# Reshaping a nanobody against a Lutispora BMC domain protein

The surface this binder covers is mostly helical, with a short stretch of loop and strand beside it. It offers leucines, an alanine and a cysteine for nonpolar contact, interspersed with threonine, aspartate and lysine. It belongs to a BMC domain-containing protein from Lutispora, and the binder is a 112-residue nanobody. Every structure and binding effect described here is computed, not measured.

Target: MAGGALGLIEVVGLTTALAALDAACKNADVRLVGCEKVIGVDKAISITIEIAGQVAAVQSSVEAGEIAAKKVGKVIAVHVIPRPHEELEQIFMKFEEKYNQILLDNKIEEEK

Starting nanobody: EVQLVESGGGLVQAGGSLRLSCVASGITVSSASIAWYRQPPGNERDWVATIGPKFLLYADSVKGRFTVSRDNAKNTLYLQMNSLEPEDTATYYCWDISTHIWGQGTLVTVSS

Predicted complex (target, then binder):
């Protein structure tokens, strides 16, 4: 059970992506490390939710997120990519800096 | 039965501020993931912000101007809107991600 993973849940539309994110985060000890938007040639919006944690947690959370997303809309793809902890830390640092700036601006972590 | 009731909308001049409320029943705001959406007149519903136990996300168009917060004692979610622009004119809705329940909406009109 040592080692980490990057979980990817690619869906159509932001509402579906939020459903996947909510279910994934409630399922196991994972954290959001990316949210990528892609606008296709037909103006369809593809959203990829990226979560990270230990392999078993990510596997379970991607499955939960996929199930929840399918109830709301279309799931394009899911992936679980085992990664050495050092590579995941680099991904975390890049995205965490972006999210830390957002959290500091909104002060949600500092509310009691 | 889950219900979400928005309030606090009204007419405000550009540059002004307004605070919307989303009162929840049948769910506990502190453990829920709830999104604010808005629907400009004659347009589709646009995502504004989402707050969950492990994340707080804002649309780029409102980042730095809008703030989401919770009052767990009142089981209420707030959307503080500052530096309002005419483009913020819309009916604002809250949406509970896990139950897929929408509120009835509250109209915000920003005059120039």
């Amino acid at each position: 059970m040592a080692g980490g993973a990057l979980g990817l849940i690619e869906v159509v539309g932001l509402t579906t992506a939020l459903a996947a994110l909510d279910a994934a985060c409630k399922n196991a000890d994972v954290r959001l490390v990316g949210c990528e938007k892609v606008i296709g040639v037909d103006k369809a919006i593809s959203i990829t939710i990226e979560i990270a944690g230990q392999v078993a947690a990510v596997q379970s959370s991607v499955e939960a997120g996929e199930i929840a997303a399918k109830k709301v809309g279309k799931v394009i793809a899911v992936h679980v990519i085992p990664r050495p902890h050092e590579e995941l830390e680099q991904i975390f640092m890049k995205f965490e800096e972006k999210y830390n700036q957002i959290l500091l601006d909104n002060k949600i972590e500092e509310e009691k | 039965e889950v219900q979400l009731v928005e309030s606090g909308g009204g007419l405000v001049q550009a540059g002004g501020s307004l605070r919307l409320s989303c009162v929840a029943s049948g769910i506990t705001v502190s453990s829920a993931s709830i999104a604010w959406y808005r629907q400009p007149p004659g347009n589709e519903r646009d995502w504004v912000a989402t707050i969950g136990p492990k994340f707080l996300l804002y649309a780029d168009s409102v980042k730095g101007r809008f703030t989401v917060s919770r009052d767990n004692a009142k089981n209420t979610l707030y959307l503080q809107m500052n530096s309002l622009e005419p483009e913020d004119t819309a009916t604002y809705y809250c949406w509970d991600i896990s139950t897929h329940i929408w509120g009835q909406g509250t109209l915000v009109t920003v005059s120039s």

Residues are numbered sequentially along each chain, not by an antibody scheme. Each candidate makes a few swaps in the best design so far and is compared with it.

## The CDR loops across the target's helical face

The first candidate combines S31D, F55G, L56I and I97V. In the starting binder, Ser31 grazes target Lys26, Phe55 rests against Leu21 and Cys25, Leu56 brushes Leu103 and Asn106, and Ile97 lies across Leu18, Ala19 and Asp22. Predicted engagement of the target wanes sharply. No reliable binding arrangement emerges. Removing the Phe55 ring is a plausible cause, since glycine has no side chain to cover that nonpolar patch, but the swaps cannot be judged separately.

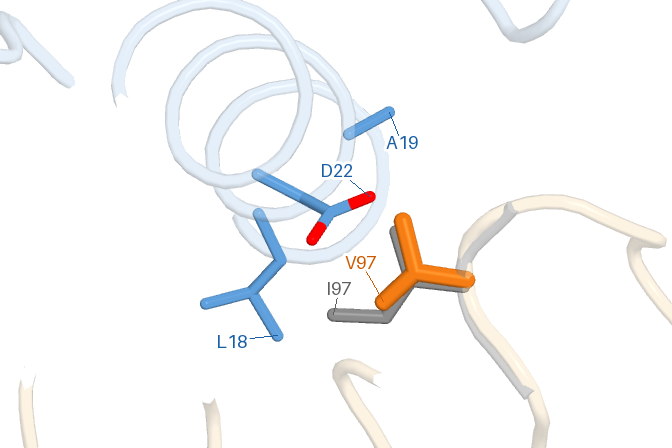
I97V overlaid on the earlier pose beside Leu18, Ala19 and Asp22, with the old side chain gray, the new one orange and target residues blue. Throughout, dashed lines are the polar contacts of just the one model drawn; a bond that most other predictions lack is treated as absent in the text.

Next come A35L and L57K. Binder Ala35 just reaches target Leu18, while Leu57 sits against Leu32 and Tyr99. With this pair, predicted affinity falls steeply, and the binder cannot be placed with confidence. Lysine may bring charge into a hydrophobic contact, or leucine may overfill the space at position 35.

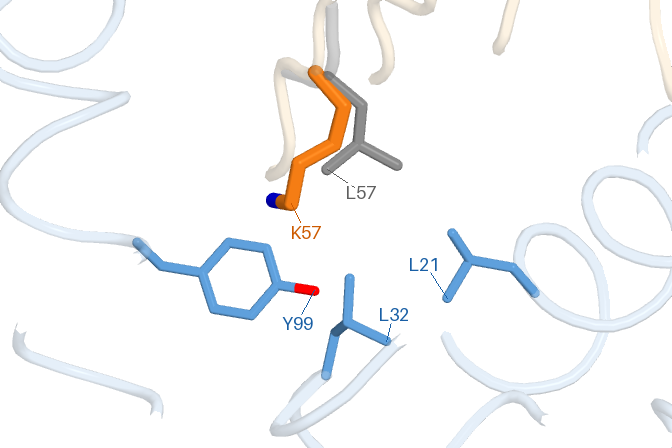
L57K overlaid on the earlier pose, with target Leu21, Leu32 and Tyr99.

S31N and G52D alter binder Ser31, at the edge of target Lys26, and Gly52, which has no stable contact. The model suggests this binder may well bind less avidly. It shifts position, Asn31 finds no lasting partner, and binder Ser33 stops packing against target Asp22. The new Asp52 lies close to that same aspartate, so repulsion between negative charges is a likely explanation.

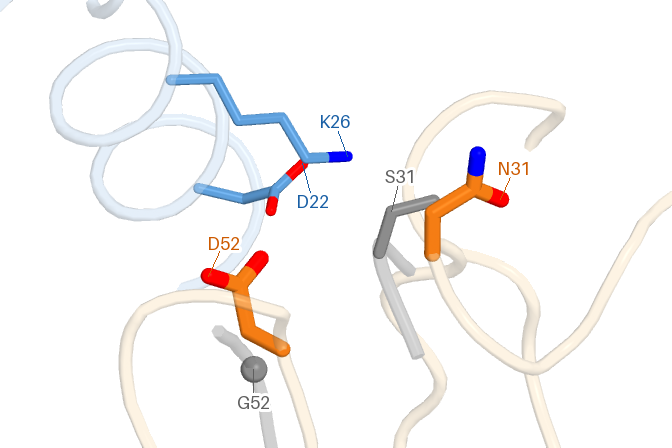
G52D and S31N, with target Asp22 and Lys26.

## Around target Leu18 and Leu32

A35T and I97K change two binder residues beside target Leu18: Ala35 skims it, and Ile97 covers it along with Ala19 and Asp22. This variant's predicted binding falls far short of the best design so far. Its placement is uncertain. Lysine might seem a natural partner for Asp22, but Leu18 and Ala19 offer nothing to offset the cost of burying a charge. Thr35 may contribute too.

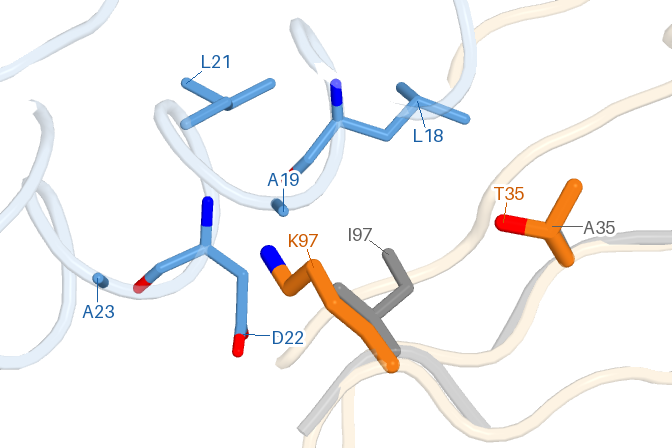
I97K and A35T overlaid on the earlier pose, with target Leu18, Ala19, Leu21 and Asp22.

Consider Y58H with I97R, replacing the binder tyrosine that leans on target Asn106 and the isoleucine over Leu18, Ala19 and Asp22. The pair is predicted to worsen binding greatly, and yields no dependable pose. As with lysine, a long, charged side chain probably fits poorly at position 97, though the histidine's effect is unknown.

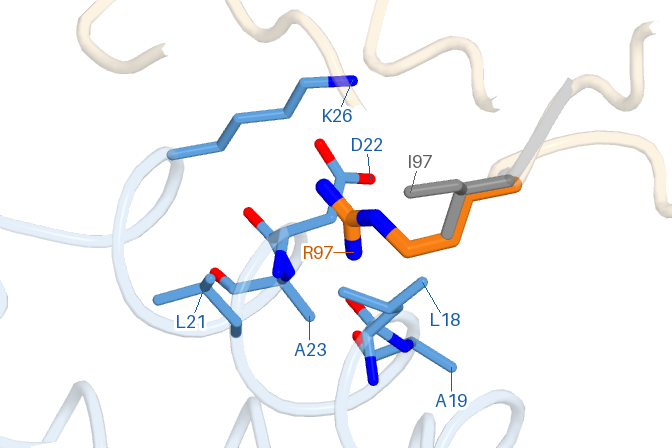
I97R overlaid on the earlier pose, with target Leu18, Ala19, Asp22 and Lys26.

L56I and L57N affect binder Leu56, lightly in contact with target Leu103 and Asn106, and Leu57, nestled against Leu32 and Tyr99. For this binder, the swaps are expected to hinder binding severely. The modelled complex is unreliable. Isoleucine preserves leucine's nonpolar character and asparagine does not, so suspicion falls on the loss of a hydrophobic partner for target Leu32.

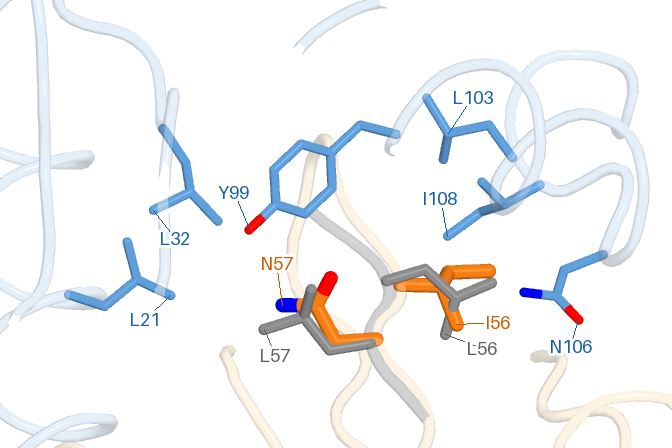
L57N and L56I overlaid on the earlier pose, with target Leu32, Tyr99, Leu103 and Asn106.

## From target Asp22 to Cys25

The next candidate carries S33Y and I97S. Binder Ser33 fits against target Asp22 and hydrogen-bonds to it, while Ile97 meets Asp22, Leu18 and Ala19. Computed engagement weakens dramatically, with no trustworthy pose. Tyrosine keeps a hydroxyl but carries it much farther from the backbone, probably too far for the same bond. Serine at 97 would also leave less nonpolar surface against Leu18.

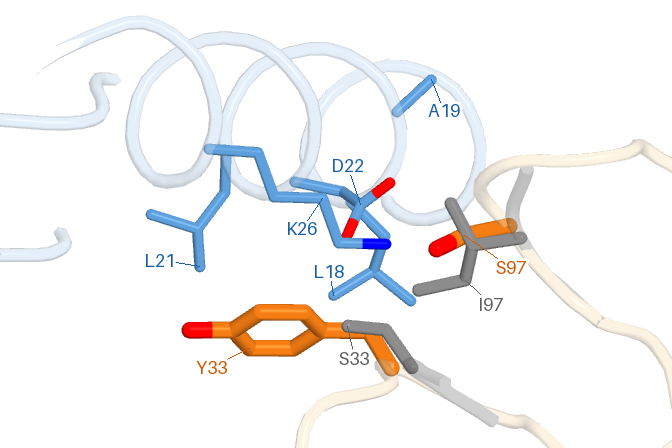
I97S and S33Y, with target Leu18, Ala19, Leu21 and Asp22.

F55L and I97M replace the binder's ring over target Leu21 and Cys25 and its branched side chain over Leu18, Ala19 and Asp22. Predicted affinity drops, and the pose is again uncertain. Both swaps remain hydrophobic, which suggests that shape matters too: leucine lacks the ring's flat face, and methionine is longer and more flexible than isoleucine.

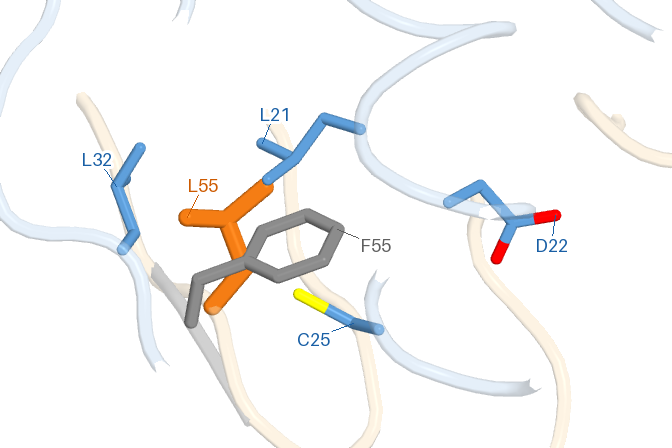
F55L overlaid on the earlier pose, with target Leu21, Asp22, Cys25 and Leu32.

S33N, I51T, K54Q and F55N arrive together. Binder Ser33 bonds to target Asp22, and Ile51 has no regular partner. Lys54 lies along Cys25 and hydrogen-bonds to the backbone of Cys25 and Ala28, while Phe55 covers Leu21 and Cys25. This binder may well bind far less avidly, according to the prediction. No convincing complex forms. Disturbing the Asp22 bond and making position 55 polar could each be costly, so little can be concluded about glutamine at 54.

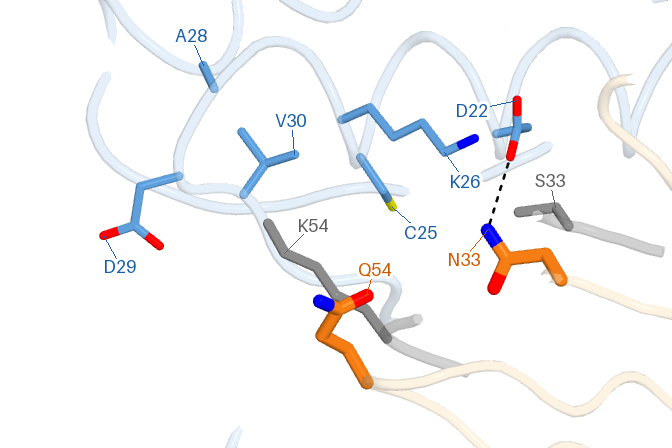
K54Q and S33N, with target Asp22, Cys25, Ala28 and Val30.

K54N and I97V shorten two binder side chains: the lysine that reaches the target backbone at Cys25 and Ala28, and the isoleucine over Leu18, Ala19 and Asp22. The variant's predicted binding outperforms the best design so far, and both swaps are carried forward. The pose adjusts, with Asn54 still against Cys25 but now hydrogen-bonded to the backbone of target Val30. Val97 keeps Leu18 and Asp22 while giving up Ala19.

A short amide has less flexibility to lose on binding than lysine, which may favor the new bond, though neither swap is tested alone. The presence of I97V here suggests that the first candidate's trouble lay among its other swaps.

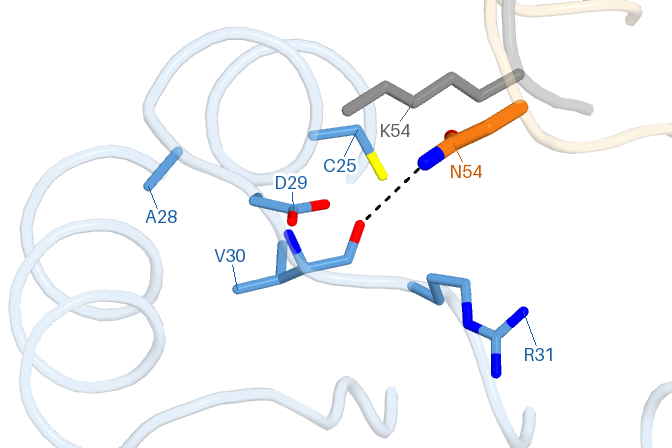
K54N, with target Cys25, Ala28, Asp29, Val30 and Arg31.

## The rim near target Lys26

Consider S31Y, P53I, L56I and Y58W. In the current pose, binder Ser31 grazes target Lys26, Pro53 makes no consistent contact, Leu56 brushes Tyr99, and Tyr58 rests on Ile102. Together the swaps are predicted to improve binding, and all four are kept. The binder shifts again, Tyr31 settles against Lys26, and Ile53 meets Cys25. Neither Ile56 nor Trp58 holds a steady contact.

The gain plausibly comes from the added packing, since an aromatic ring can lie along lysine's hydrocarbon stem and isoleucine suits cysteine's nonpolar side chain. L56I appears tolerable in this setting, which strengthens the earlier suspicion of L57N.

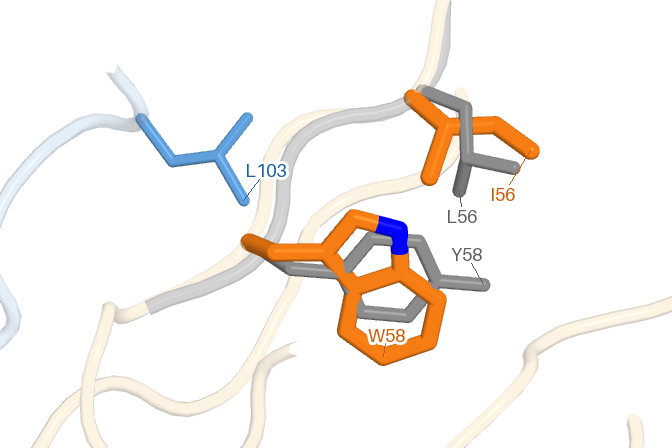
L56I and Y58W near target Leu103, with the previous binder overlaid on the new pose.

Y31G and V97F remove the binder's ring from target Lys26 and enlarge the valine that meets Leu18 and Asp22. The pair is predicted to hinder binding badly. Gly31 hardly reaches Lys26. Phe97 retains valine's partners, but binder Thr50 loses Leu18 and Trp95 loses Thr15, perhaps because the larger ring displaces them. Binder Trp47 gains contact with Leu18 and Asp60 forms a salt bridge with target Lys37, evidently without making up the loss.

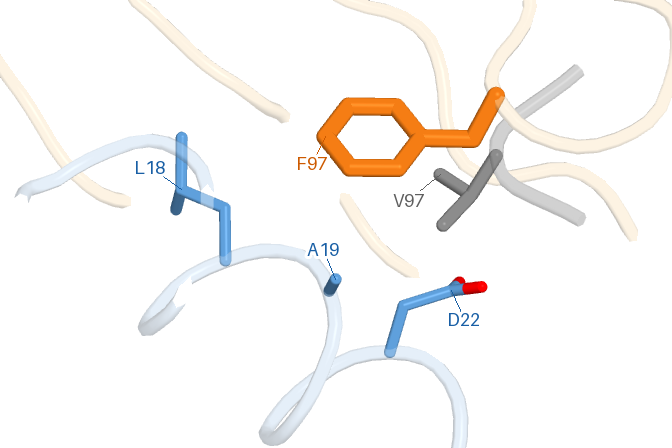
V97F, with target Leu18, Ala19 and Asp22.

## From target Thr15 to the Val30 loop

A32K, S33I, W95F and S98D form the next candidate. Binder Ala32 skims target Lys26, Ser33 bonds to Asp22, Trp95 presses against Thr15, and Ser98 lightly contacts Asp22. Predicted engagement declines steeply, and no pose can be trusted. Several causes are possible: isoleucine cannot supply the side-chain hydrogen bond, phenylalanine offers Thr15 a smaller ring, and both new charges could face like charges on the target.

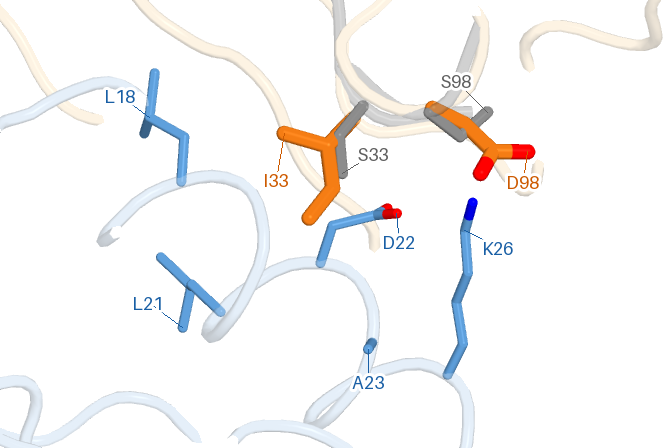
S33I and S98D overlaid on the earlier pose, with target Leu18, Asp22 and Lys26.

N54Y and A59R replace binder Asn54, which touches target Cys25 and bonds to the Val30 backbone, and Ala59, which has no steady partner. Modelled affinity falls a long way. The binder moves, Tyr54 only grazes Val30, and Ile53 comes away from Cys25. Arg59 finds no stable contact. The ring probably cannot fit where the small amide made its hydrogen bond.

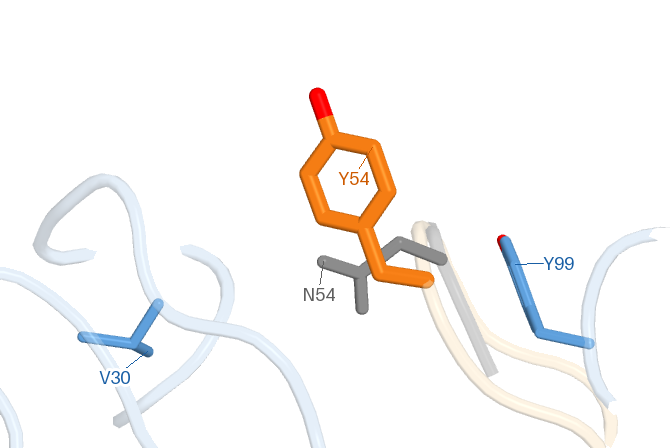
N54Y with target Val30 and Tyr99, the previous binder overlaid on the new pose.

S33Y is now paired with W58K. Binder Ser33 still bonds to target Asp22, whereas Trp58 has no persistent contact. With these swaps, the binder is expected to bind much less avidly, and its position is unresolved. Tyrosine, asparagine and isoleucine at 33 have all accompanied large predicted losses. That points to a need for serine's small hydroxyl side chain, although other swaps were always present.

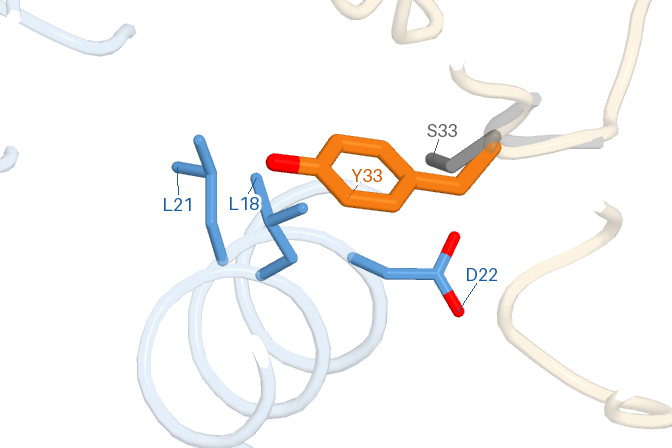
S33Y overlaid on the earlier pose, with target Leu18, Leu21 and Asp22.

Y31L, N54G, F55I and A59D make up another candidate. Binder Tyr31 lies against target Lys26, Asn54 meets Cys25 and the Val30 backbone, Phe55 now spans Leu21, Cys25 and Leu32, and Ala59 has no regular contact. Predicted binding greatly underperforms the best design so far. No credible pose results, perhaps because two contacting rings and the bonding amide disappear at once.

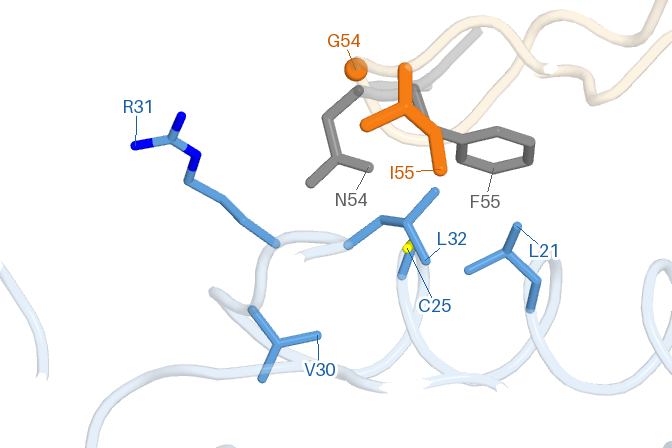
F55I and N54G overlaid on the earlier pose, with target Leu21, Cys25, Val30 and Leu32.

## The interface as a whole

The best design overall carries S31Y, P53I, K54N, L56I, Y58W and I97V. It is predicted to bind far better than the starting nanobody, with a confidently modelled interface.

Final nanobody: EVQLVESGGGLVQAGGSLRLSCVASGITVSYASIAWYRQPPGNERDWVATIGINFILWADSVKGRFTVSRDNAKNTLYLQMNSLEPEDTATYYCWDVSTHIWGQGTLVTVSS

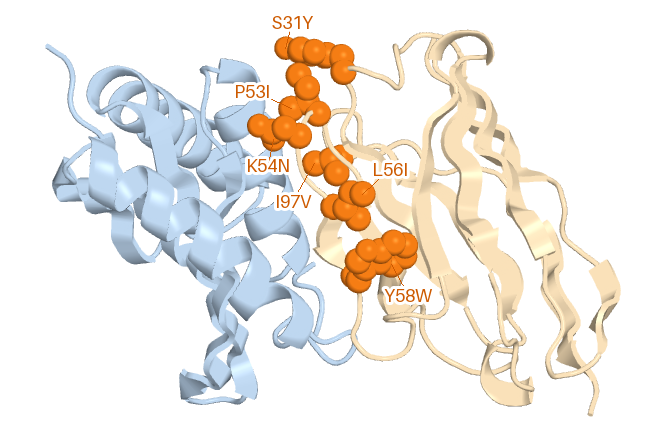
The final complex, with the target pale blue, the binder pale orange and side chains that differ from the start as orange spheres.

The predictions favor close nonpolar coverage of this target. Binder Phe55 spreads an aromatic ring over target Leu21, Cys25 and Leu32, flanked by hydrophobic Ile53 on Cys25 and Leu57 on Leu32. Target Leu18 is met by binder Thr50 and a compact, branched residue at 97, valine in the best design. Binder Trp47 and Trp95 cover target Leu14 and Thr15, and Tyr31 adds a ring against Lys26.

The favored polar side chains are short: binder Ser33 for target Asp22, and Asn54 for the Val30 backbone. Binder positions 56 and 58 make no steady contact in the best design.

Because swaps always came in groups, the cautions are inferences. The predictions argue against larger side chains at binder positions 33 and 35, a ring at 54, loss of the ring at 55, polar residues at 57, and long, bulky or polar residues at 97. They also disfavor placing a negative charge near target Asp22.